Design review of a minibinder against a DUF86 domain-containing protein

The target was a DUF86 domain-containing protein, and the binder was a helical miniprotein of 67 residues.

Target sequence: MYYVNREQIMQRLAAIPETVDAFEHLSREWDGTLLQGLAQERALHLAIESVTDVGSCLIDGFLMRDASSYSDIIEIIRDEGVIGSDLAEPLLLLVALRRPLVQEYYAWRRRELHPLTARLGPLLVQFRDEVERYLEREL

Starting binder sequence: MPSLLEQLHALLRYLFENFRDHPDYFAWKRAVRREYRRALLEFAARGVDTPSVRYFRRRRRRRRWSF

Predicted structure:
Amino acid sequence: MYYVNREQIMQRLAAIPETVDAFEHLSREWDGTLLQGLAQERALHLAIESVTDVGSCLIDGFLMRDASSYSDIIEIIRDEGVIGSDLAEPLLLLVALRRPLVQEYYAWRRRELHPLTARLGPLLVQFRDEVERYLEREL
Amino acid sequence: MPSLLEQLHALLRYLFENFRDHPDYFAWKRAVRREYRRALLEFAARGVDTPSVRYFRRRRRRRRWSF
Repeated sequence: MYYVNREQIMQRLAAIPETVDAFEHLSREWDGTLLQGLAQERALHLAIESVTDVGSCLIDGFLMRDASSYSDIIEIIRDEGVIGSDLAEPLLLLVALRRPLVQEYYAWRRRELHPLTARLGPLLVQFRDEVERYLEREL
Repeated sequence: MPSLLEQLHALLRYLFENFRDHPDYFAWKRAVRREYRRALLEFAARGVDTPSVRYFRRRRRRRRWSF
């Protein structure tokens, strides 16, 4: 029995398809309304939590080095070969949004389409696929 | 009946999931992970043979960890 919690990882990854649908809809149909703005904020937050939770599960389960920040989670899994640098770069931009979304929520410009919203659908699919491939190699 | 190591893993998973918003989350997680690695080393020395202990031994040979 391993410390790697495959079930927990798969649960987080299972949320990705709905989040991808939200990003694709928001990017395609952006109307600048409050409701779409709130949906974007929640979708971005869900993406951050999904990626960092999965990254933490991998770090803990495969006994990778200790993370010092949410951004460090991305750097560690890149360094361990879970994801490539081409995926790591935009995910670092995504994780950097955690503070504005969570701690500075009152200053977020919610009526504006965020540049990452248009990119995140394919990036999250790639993240899931690379994590699943890593699990197949290492388990 | 879960083994003591399985119970330890379940406890660690619960703690790491439920304290993500703590101001010092990464610092205390690092301290907890250090003690977990020490426990795995002790289990290995006692001949405990589980996948987690075997994986820890392979990992440790390839890496240096601070204790």

The site on the target combined acidic residues (Glu49, Asp53, Asp60, Asp66 and Glu80), the basic Arg12 and Arg98, nonpolar surface at Tyr3, Phe62 and Leu63, and a stretch from Ala67 to Ile73 where a loop entered a helix. All structures and outcomes were computed, with no experimental confirmation. Each round made one or two replacements in the current lead, the best design up to that point.

1. According to the structural model, Ser52Ile increased binding to the target. Ser52, in the binder's third helix, had only grazed the target's N-terminal residues, whereas isoleucine rested against target Tyr3 and Leu63. A branched hydrocarbon probably suited this nonpolar surface better than a small hydroxyl group. Binder Arg59 also gained a hydrogen bond to the target Leu63 backbone, while binder Arg63 lost its salt bridge to target Glu80. The replacement was kept.

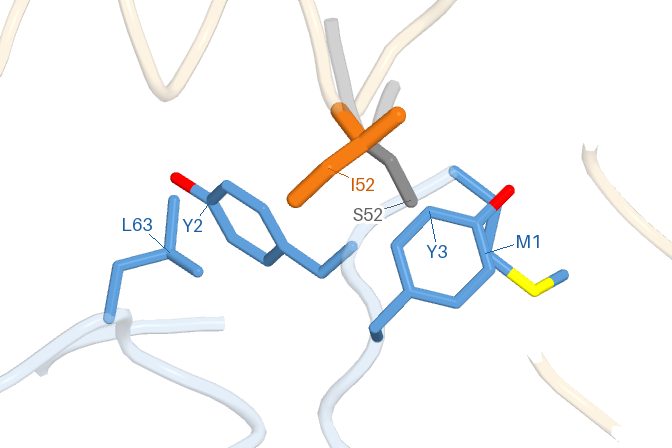
Ser52Ile beside target Met1, Tyr2, Tyr3 and Leu63, with the old side chain gray, the new one orange and target residues blue. Throughout, dashed lines are the polar contacts of just the one model drawn; a bond that most other predictions lack is treated as absent in the text.

2. Judged against the current lead, the Tyr55Leu variant's predicted hold on the target was firmer. In the third helix, leucine retained contact with target Phe62 and Leu63 but gave up tyrosine's contact with target Tyr2 and its hydrogen bond to the Phe62 backbone. Compact nonpolar packing apparently sufficed, though the contacts did not explain the gain. This variant became the current lead.

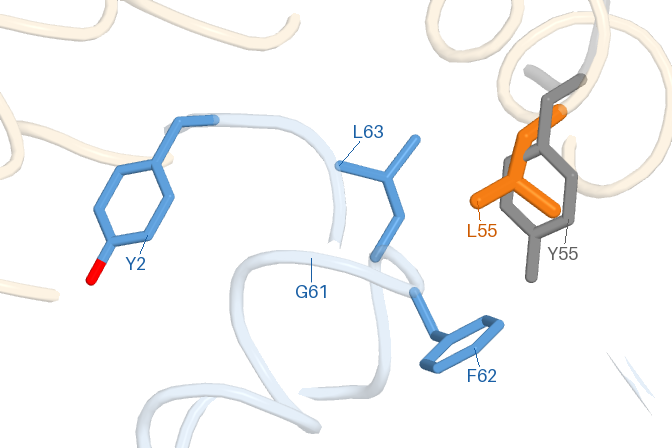
Tyr55Leu with target Tyr2, Gly61, Phe62 and Leu63.

3. The next replacement was Phe56Leu. It made little difference to predicted binding. Both side chains reached from the third helix to target Leu63, suggesting that this contact did not require an aromatic ring. The binder kept Phe56.

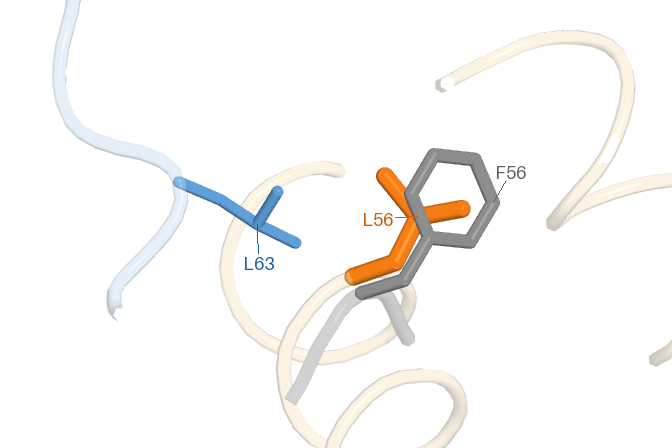
Phe56Leu beside target Leu63.

4. For Ile52Met, predicted affinity declined from that of the current lead. Methionine still lay against target Tyr3 but no longer against Leu63, and binder Arg59 also lost its packing there. The longer, more flexible chain seemed less able to engage both target residues at once, so the binder retained Ile52.

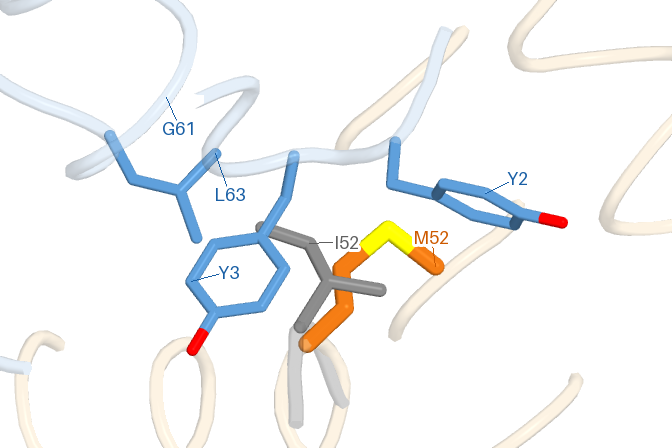
Ile52Met with target Tyr2, Tyr3, Gly61 and Leu63.

5. Glu17Gln with Ile52Leu left the binder's modelled hold looser than the current lead's. Neutral glutamine in the first helix lost the salt bridge to target Arg12 and only brushed target Asp53. Leucine, like methionine before it, kept target Tyr3 but lost Leu63. Either loss could have contributed, and neither replacement was kept.

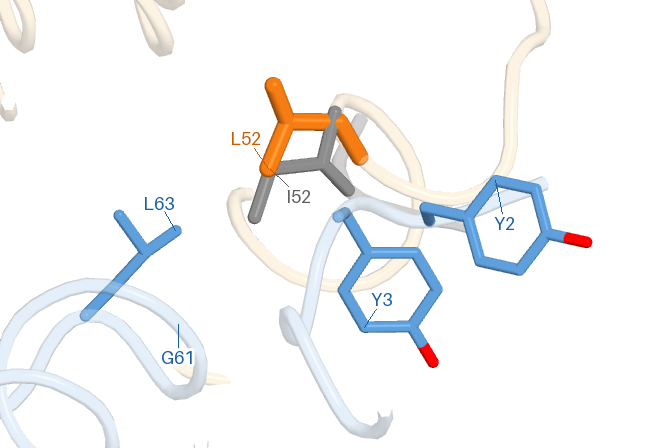
Ile52Leu with target Tyr2, Tyr3, Gly61 and Leu63.

6. In the prediction, Leu8Ala with Phe16Gln increased binding. Both lay in the first helix, where position 8 had no lasting target contact before or after. Binder Phe16 had leaned on target Asp60; glutamine instead hydrogen-bonded to the side chain and backbone of target Asp53, while binder Leu12 took up contact with Asp60. An amide plausibly suited this acidic surface better than a phenyl ring, though its effect was not isolated. Both replacements were carried forward.

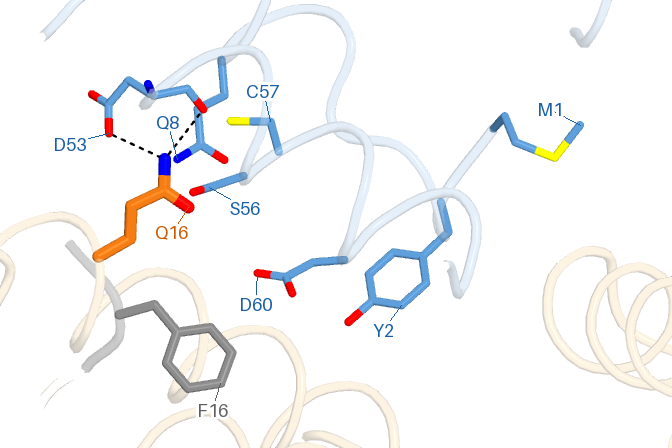
Phe16Gln among target residues including Gln8, Asp53, Ser56, Cys57 and Asp60.

7. Compared with the current lead, the variant carrying Glu6Ile and Arg59Ile had a looser predicted hold. Position 6, in the first helix, lost only a glancing contact with target Tyr2. In the third helix, Ile59 lay against target Phe62 and Leu63 but could not reproduce arginine's hydrogen bond to the Phe62 backbone or its salt bridge to target Glu80. Binder Ile52 and Leu55 also lost contact with target Leu63, so disturbed packing may have mattered. The pair was dropped.

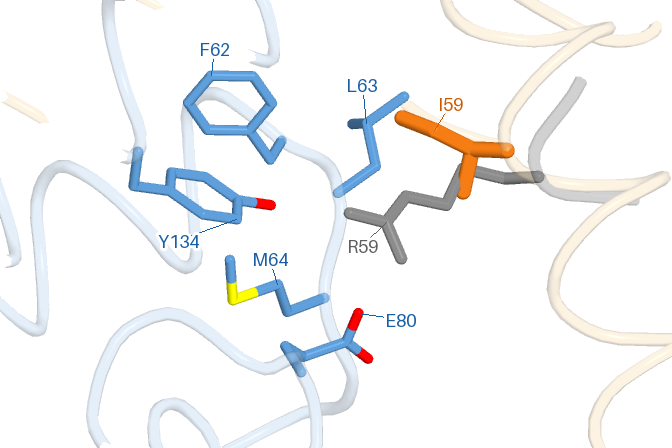
Arg59Ile with target Phe62, Leu63, Met64, Glu80 and Tyr134.

8. This round tested Ile52Arg. It hurt predicted binding severely. Where isoleucine had joined target Tyr3 and Leu63, arginine merely skimmed target Met1 and Tyr3, and the binder shifted position. Binder Leu55 lost target Phe62 and Leu63, and binder Arg59 lost its salt bridge to target Glu80. A long, charged side chain appeared incompatible with this nonpolar patch, and Ile52 stayed.

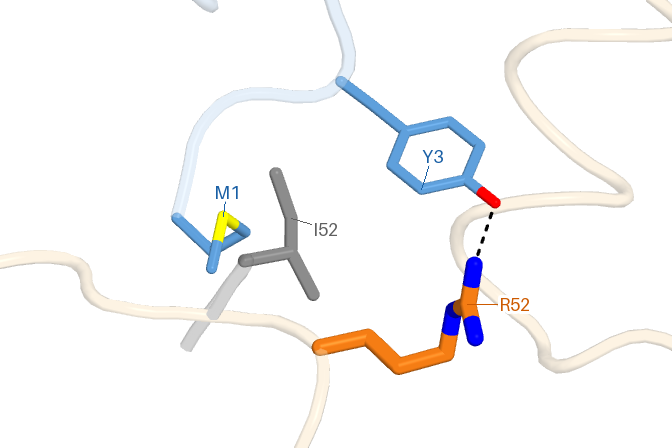
Ile52Arg near target Met1 and Tyr3, with the old binder superimposed on the new pose.

9. For Arg63Tyr, computed affinity improved over the current lead. Arginine, late in the third helix, had scarcely reached target Met64 and Arg65. Tyrosine settled against both and hydrogen-bonded to the Arg65 backbone and to target Glu80, which also gained a salt bridge from binder Arg62. A ring bearing a hydroxyl probably served this mixed surface by offering packing and polar bonds together. The replacement was adopted.

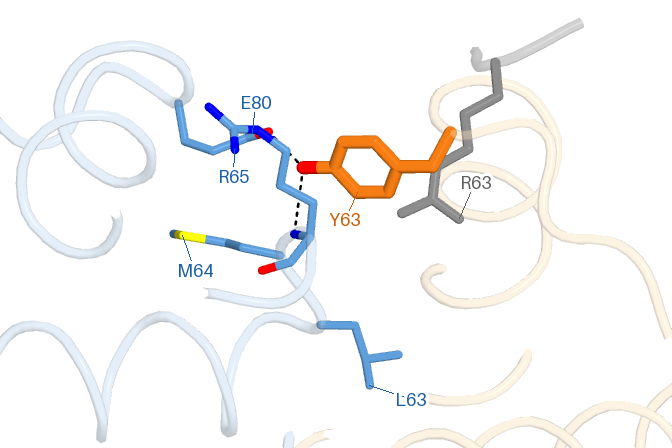
Arg63Tyr with target Leu63, Met64, Arg65 and Glu80, the old binder superimposed on the new pose.

10. Arg59Met left the predicted hold about as it was. Methionine preserved packing against target Leu63 while giving up the hydrogen bonds to the target backbone and the salt bridge to Glu80. Those polar contacts seemed dispensable here, perhaps because binder Arg62 and Tyr63 now engaged the same glutamate. The current lead kept Arg59.

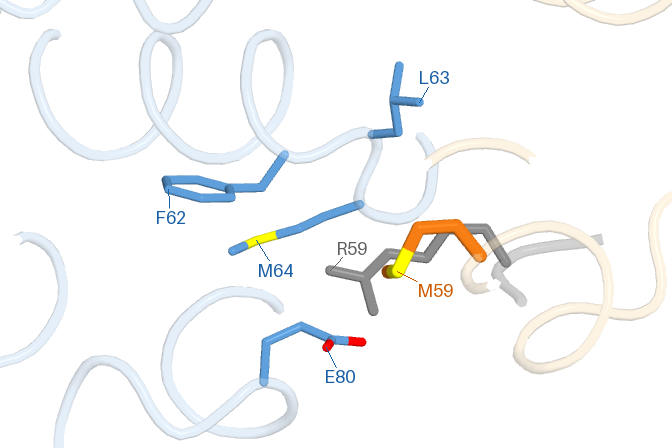
Arg59Met with target Phe62, Leu63, Met64 and Glu80.

11. According to the model, Asp21Glu with Tyr63Phe decreased binding. In the loop after the binder's first helix, glutamate kept the salt bridge to target Arg98 but brought its negative charge near target Glu49. Binder Phe63, lacking the hydroxyl, held none of tyrosine's contacts steadily. Repulsion and lost anchoring were both plausible causes, and the pair was set aside.

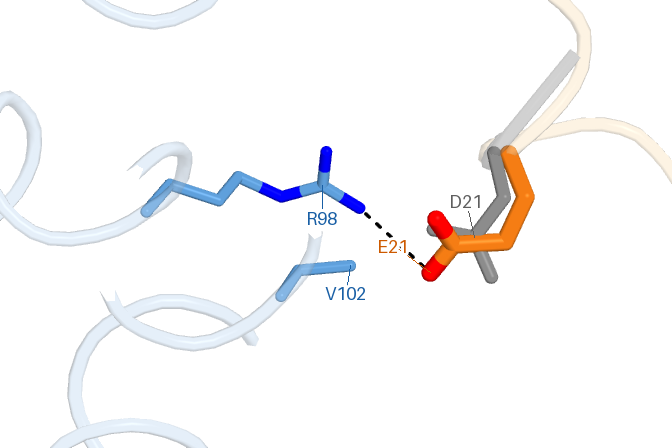
Asp21Glu with target Arg98 and Val102.

12. Against the current lead, the variant with Leu12His and Arg33His had a weaker computed hold. Position 12, in the first helix, stayed against target Asp60. In the second helix, Arg33 had formed salt bridges with target Asp60 and Asp66 and hydrogen bonds to the backbone of target Ile59 and Met64. His33 hydrogen-bonded only to the aspartates. Its shorter reach and largely neutral ring offered a likely, though not isolated, explanation. Neither replacement was retained.

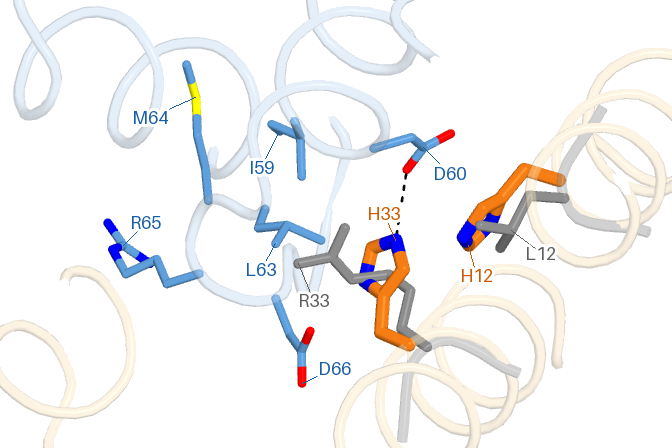
Arg33His and Leu12His among target residues including Ile59, Asp60, Met64 and Asp66.

13. Next came Arg20Lys with Phe43Met. Together they helped predicted binding. In the binder's loop, lysine preserved the salt bridges to target Glu49 and Asp53 and the backbone hydrogen bond to target Tyr70. It added packing against Tyr70, although it sat near the positive target Arg98. Position 43, in the second helix, made no stable target contact in either form. The contacts did not settle which replacement mattered, and both entered the current lead.

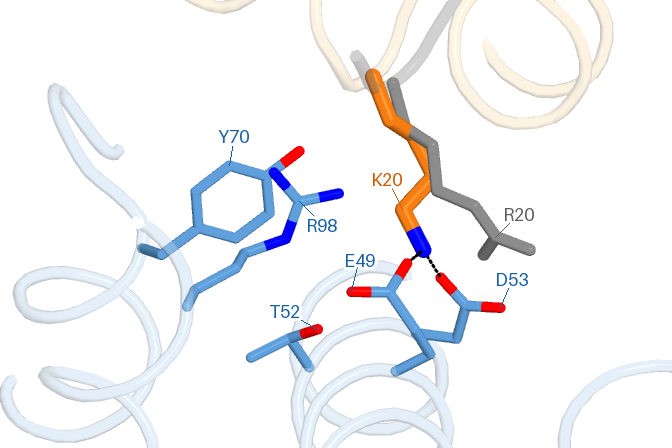
Arg20Lys with target Glu49, Thr52, Asp53, Tyr70 and Arg98.

14. For Arg37Lys with Arg59Glu, expected affinity fell below that of the current lead. Lysine in the second helix maintained the salt bridge to target Asp66. Binder Glu59 still touched target Leu63, but lost the backbone hydrogen bonds and placed a negative charge beside target Glu80. Binder Ile52 also lost target Leu63. Since methionine had been tolerated at position 59, repulsion or disturbed packing seemed likelier causes than the missing bonds. The pair was not kept.

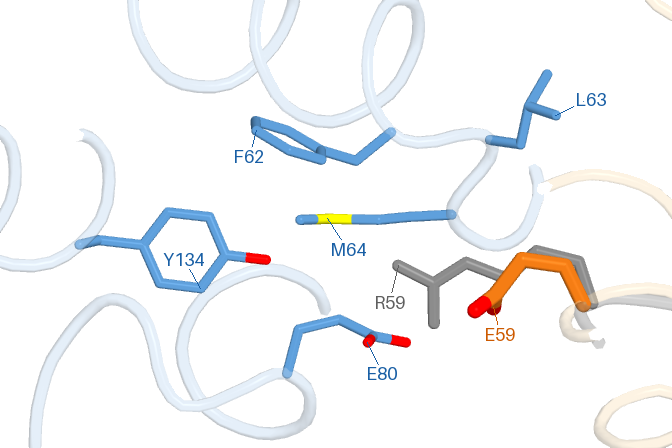
Arg59Glu with target Phe62, Leu63, Met64, Glu80 and Tyr134.

15. Arg37Ile left the modelled hold looser than the current lead's. Isoleucine surrendered the salt bridge to target Asp66 and found no steady partner. Binder Arg34 paired with that aspartate instead, but binder Tyr63 lost its hydrogen bond to the target Arg65 backbone. A long, positive side chain appeared useful at position 37, and arginine remained.

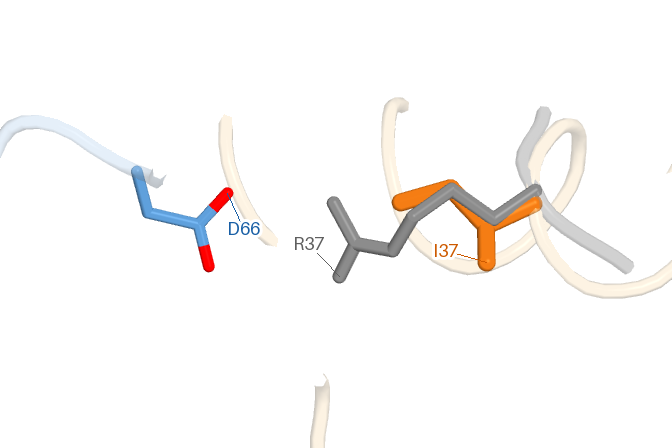
Arg37Ile beside target Asp66.

16. In the model, Phe26His decreased binding sharply. Phe26, in the binder's second helix, had lain across target Ala67, Ser68, Ser69, Tyr70 and Ile73. The histidine variant could not be placed reliably on the target, so its contacts were unknown. A smaller, more polar ring may have failed to anchor this part of the interface. The binder kept Phe26.

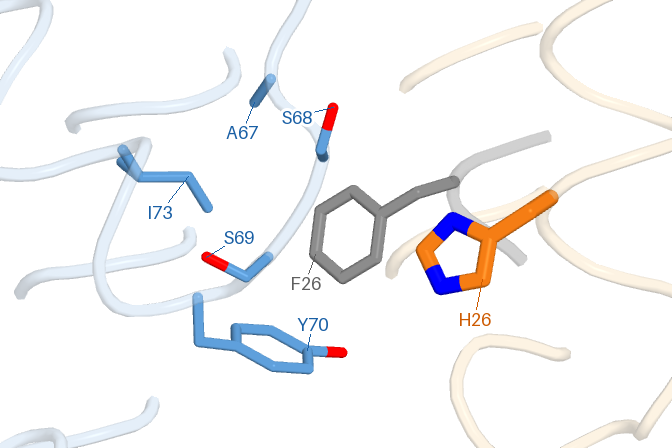
Phe26His with target Ala67, Ser68, Ser69, Tyr70 and Ile73, the variant superimposed on the earlier design's pose.

17. Judged against the current lead, the Arg30Glu variant's predicted hold was neither clearly firmer nor looser. Both side chains reached from the second helix to lie against target Asp66, although glutamate brought a like charge close to it. Arginine had formed no salt bridge there, which may explain the tolerance for charge reversal. The replacement was not carried forward.

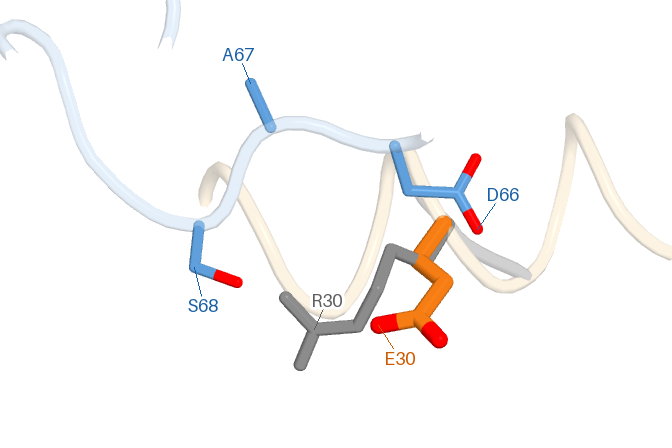
Arg30Glu with target Asp66, Ala67 and Ser68.

18. For Lys20Val, predicted affinity declined from that of the current lead. Valine preserved the loop's backbone hydrogen bond and packing with target Tyr70 but lost the salt bridges to target Glu49 and Asp53. This suggested that positive charge, shared by lysine and the original arginine, mattered beyond packing alone. The binder retained Lys20.

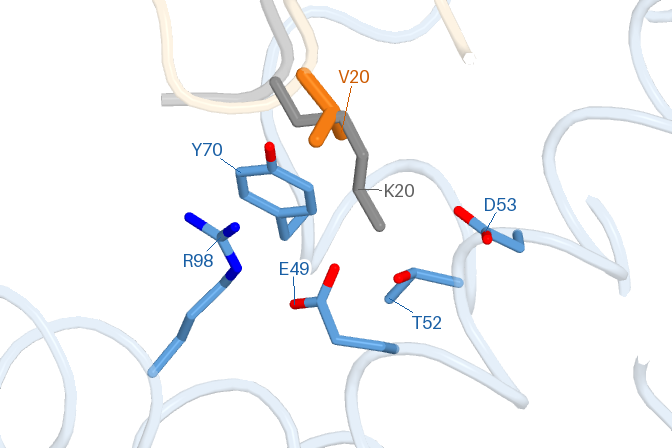
Lys20Val with target Glu49, Thr52, Asp53, Tyr70 and Arg98.

The best design overall came from round 13 and carried Leu8Ala, Phe16Gln, Arg20Lys, Phe43Met, Ser52Ile, Tyr55Leu and Arg63Tyr. Its predicted binding was far better than the starting design's, and its interface was modelled with confidence.

Final binder sequence: MPSLLEQAHALLRYLQENFKDHPDYFAWKRAVRREYRRALLEMAARGVDTPIVRLFRRRRRRYRWSF

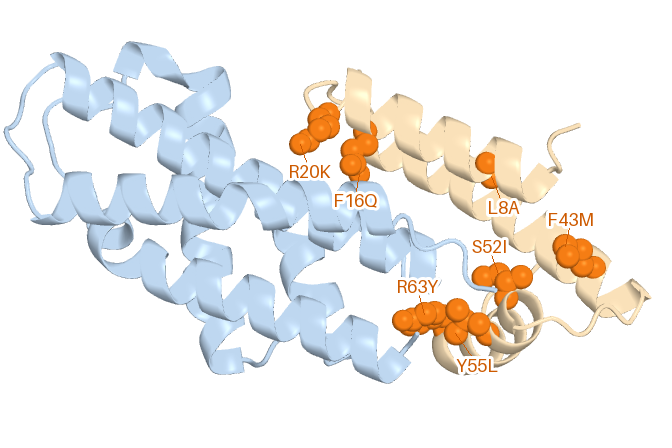
The whole final complex, with the target pale blue, the binder pale orange and side chains that differ from the start as orange spheres.

The predictions favored nonpolar anchors supported by positive and hydrogen-bonding side chains. On the binder, they preferred phenylalanine at 26 against the target's Ala67 to Ile73 stretch, isoleucine at 52 between target Tyr3 and Leu63, and leucine at 55 against target Phe62 and Leu63. Tyrosine at binder position 63 combined packing with hydrogen bonds to target Arg65 and Glu80.

Along the acidic surface, the predictions favored binder Lys20 facing target Glu49 and Asp53, and binder Arg37 facing target Asp66. Support for binder Gln16 beside target Asp53, Asp21 beside target Arg98, and Arg33 between target Asp60 and Asp66 came only from paired replacements. The binder tolerated glutamate at 30, leucine at 56 and methionine at 59 without predicted gain.

The clearest choices to avoid in the binder were histidine at 26 and arginine at 52, followed by methionine at 52 and branched nonpolar residues in place of the charges at 20 and 37. Less certainly, the predictions also disfavored new negative charge near target Glu49 or Glu80, and changes that pulled binder position 52 away from target Leu63.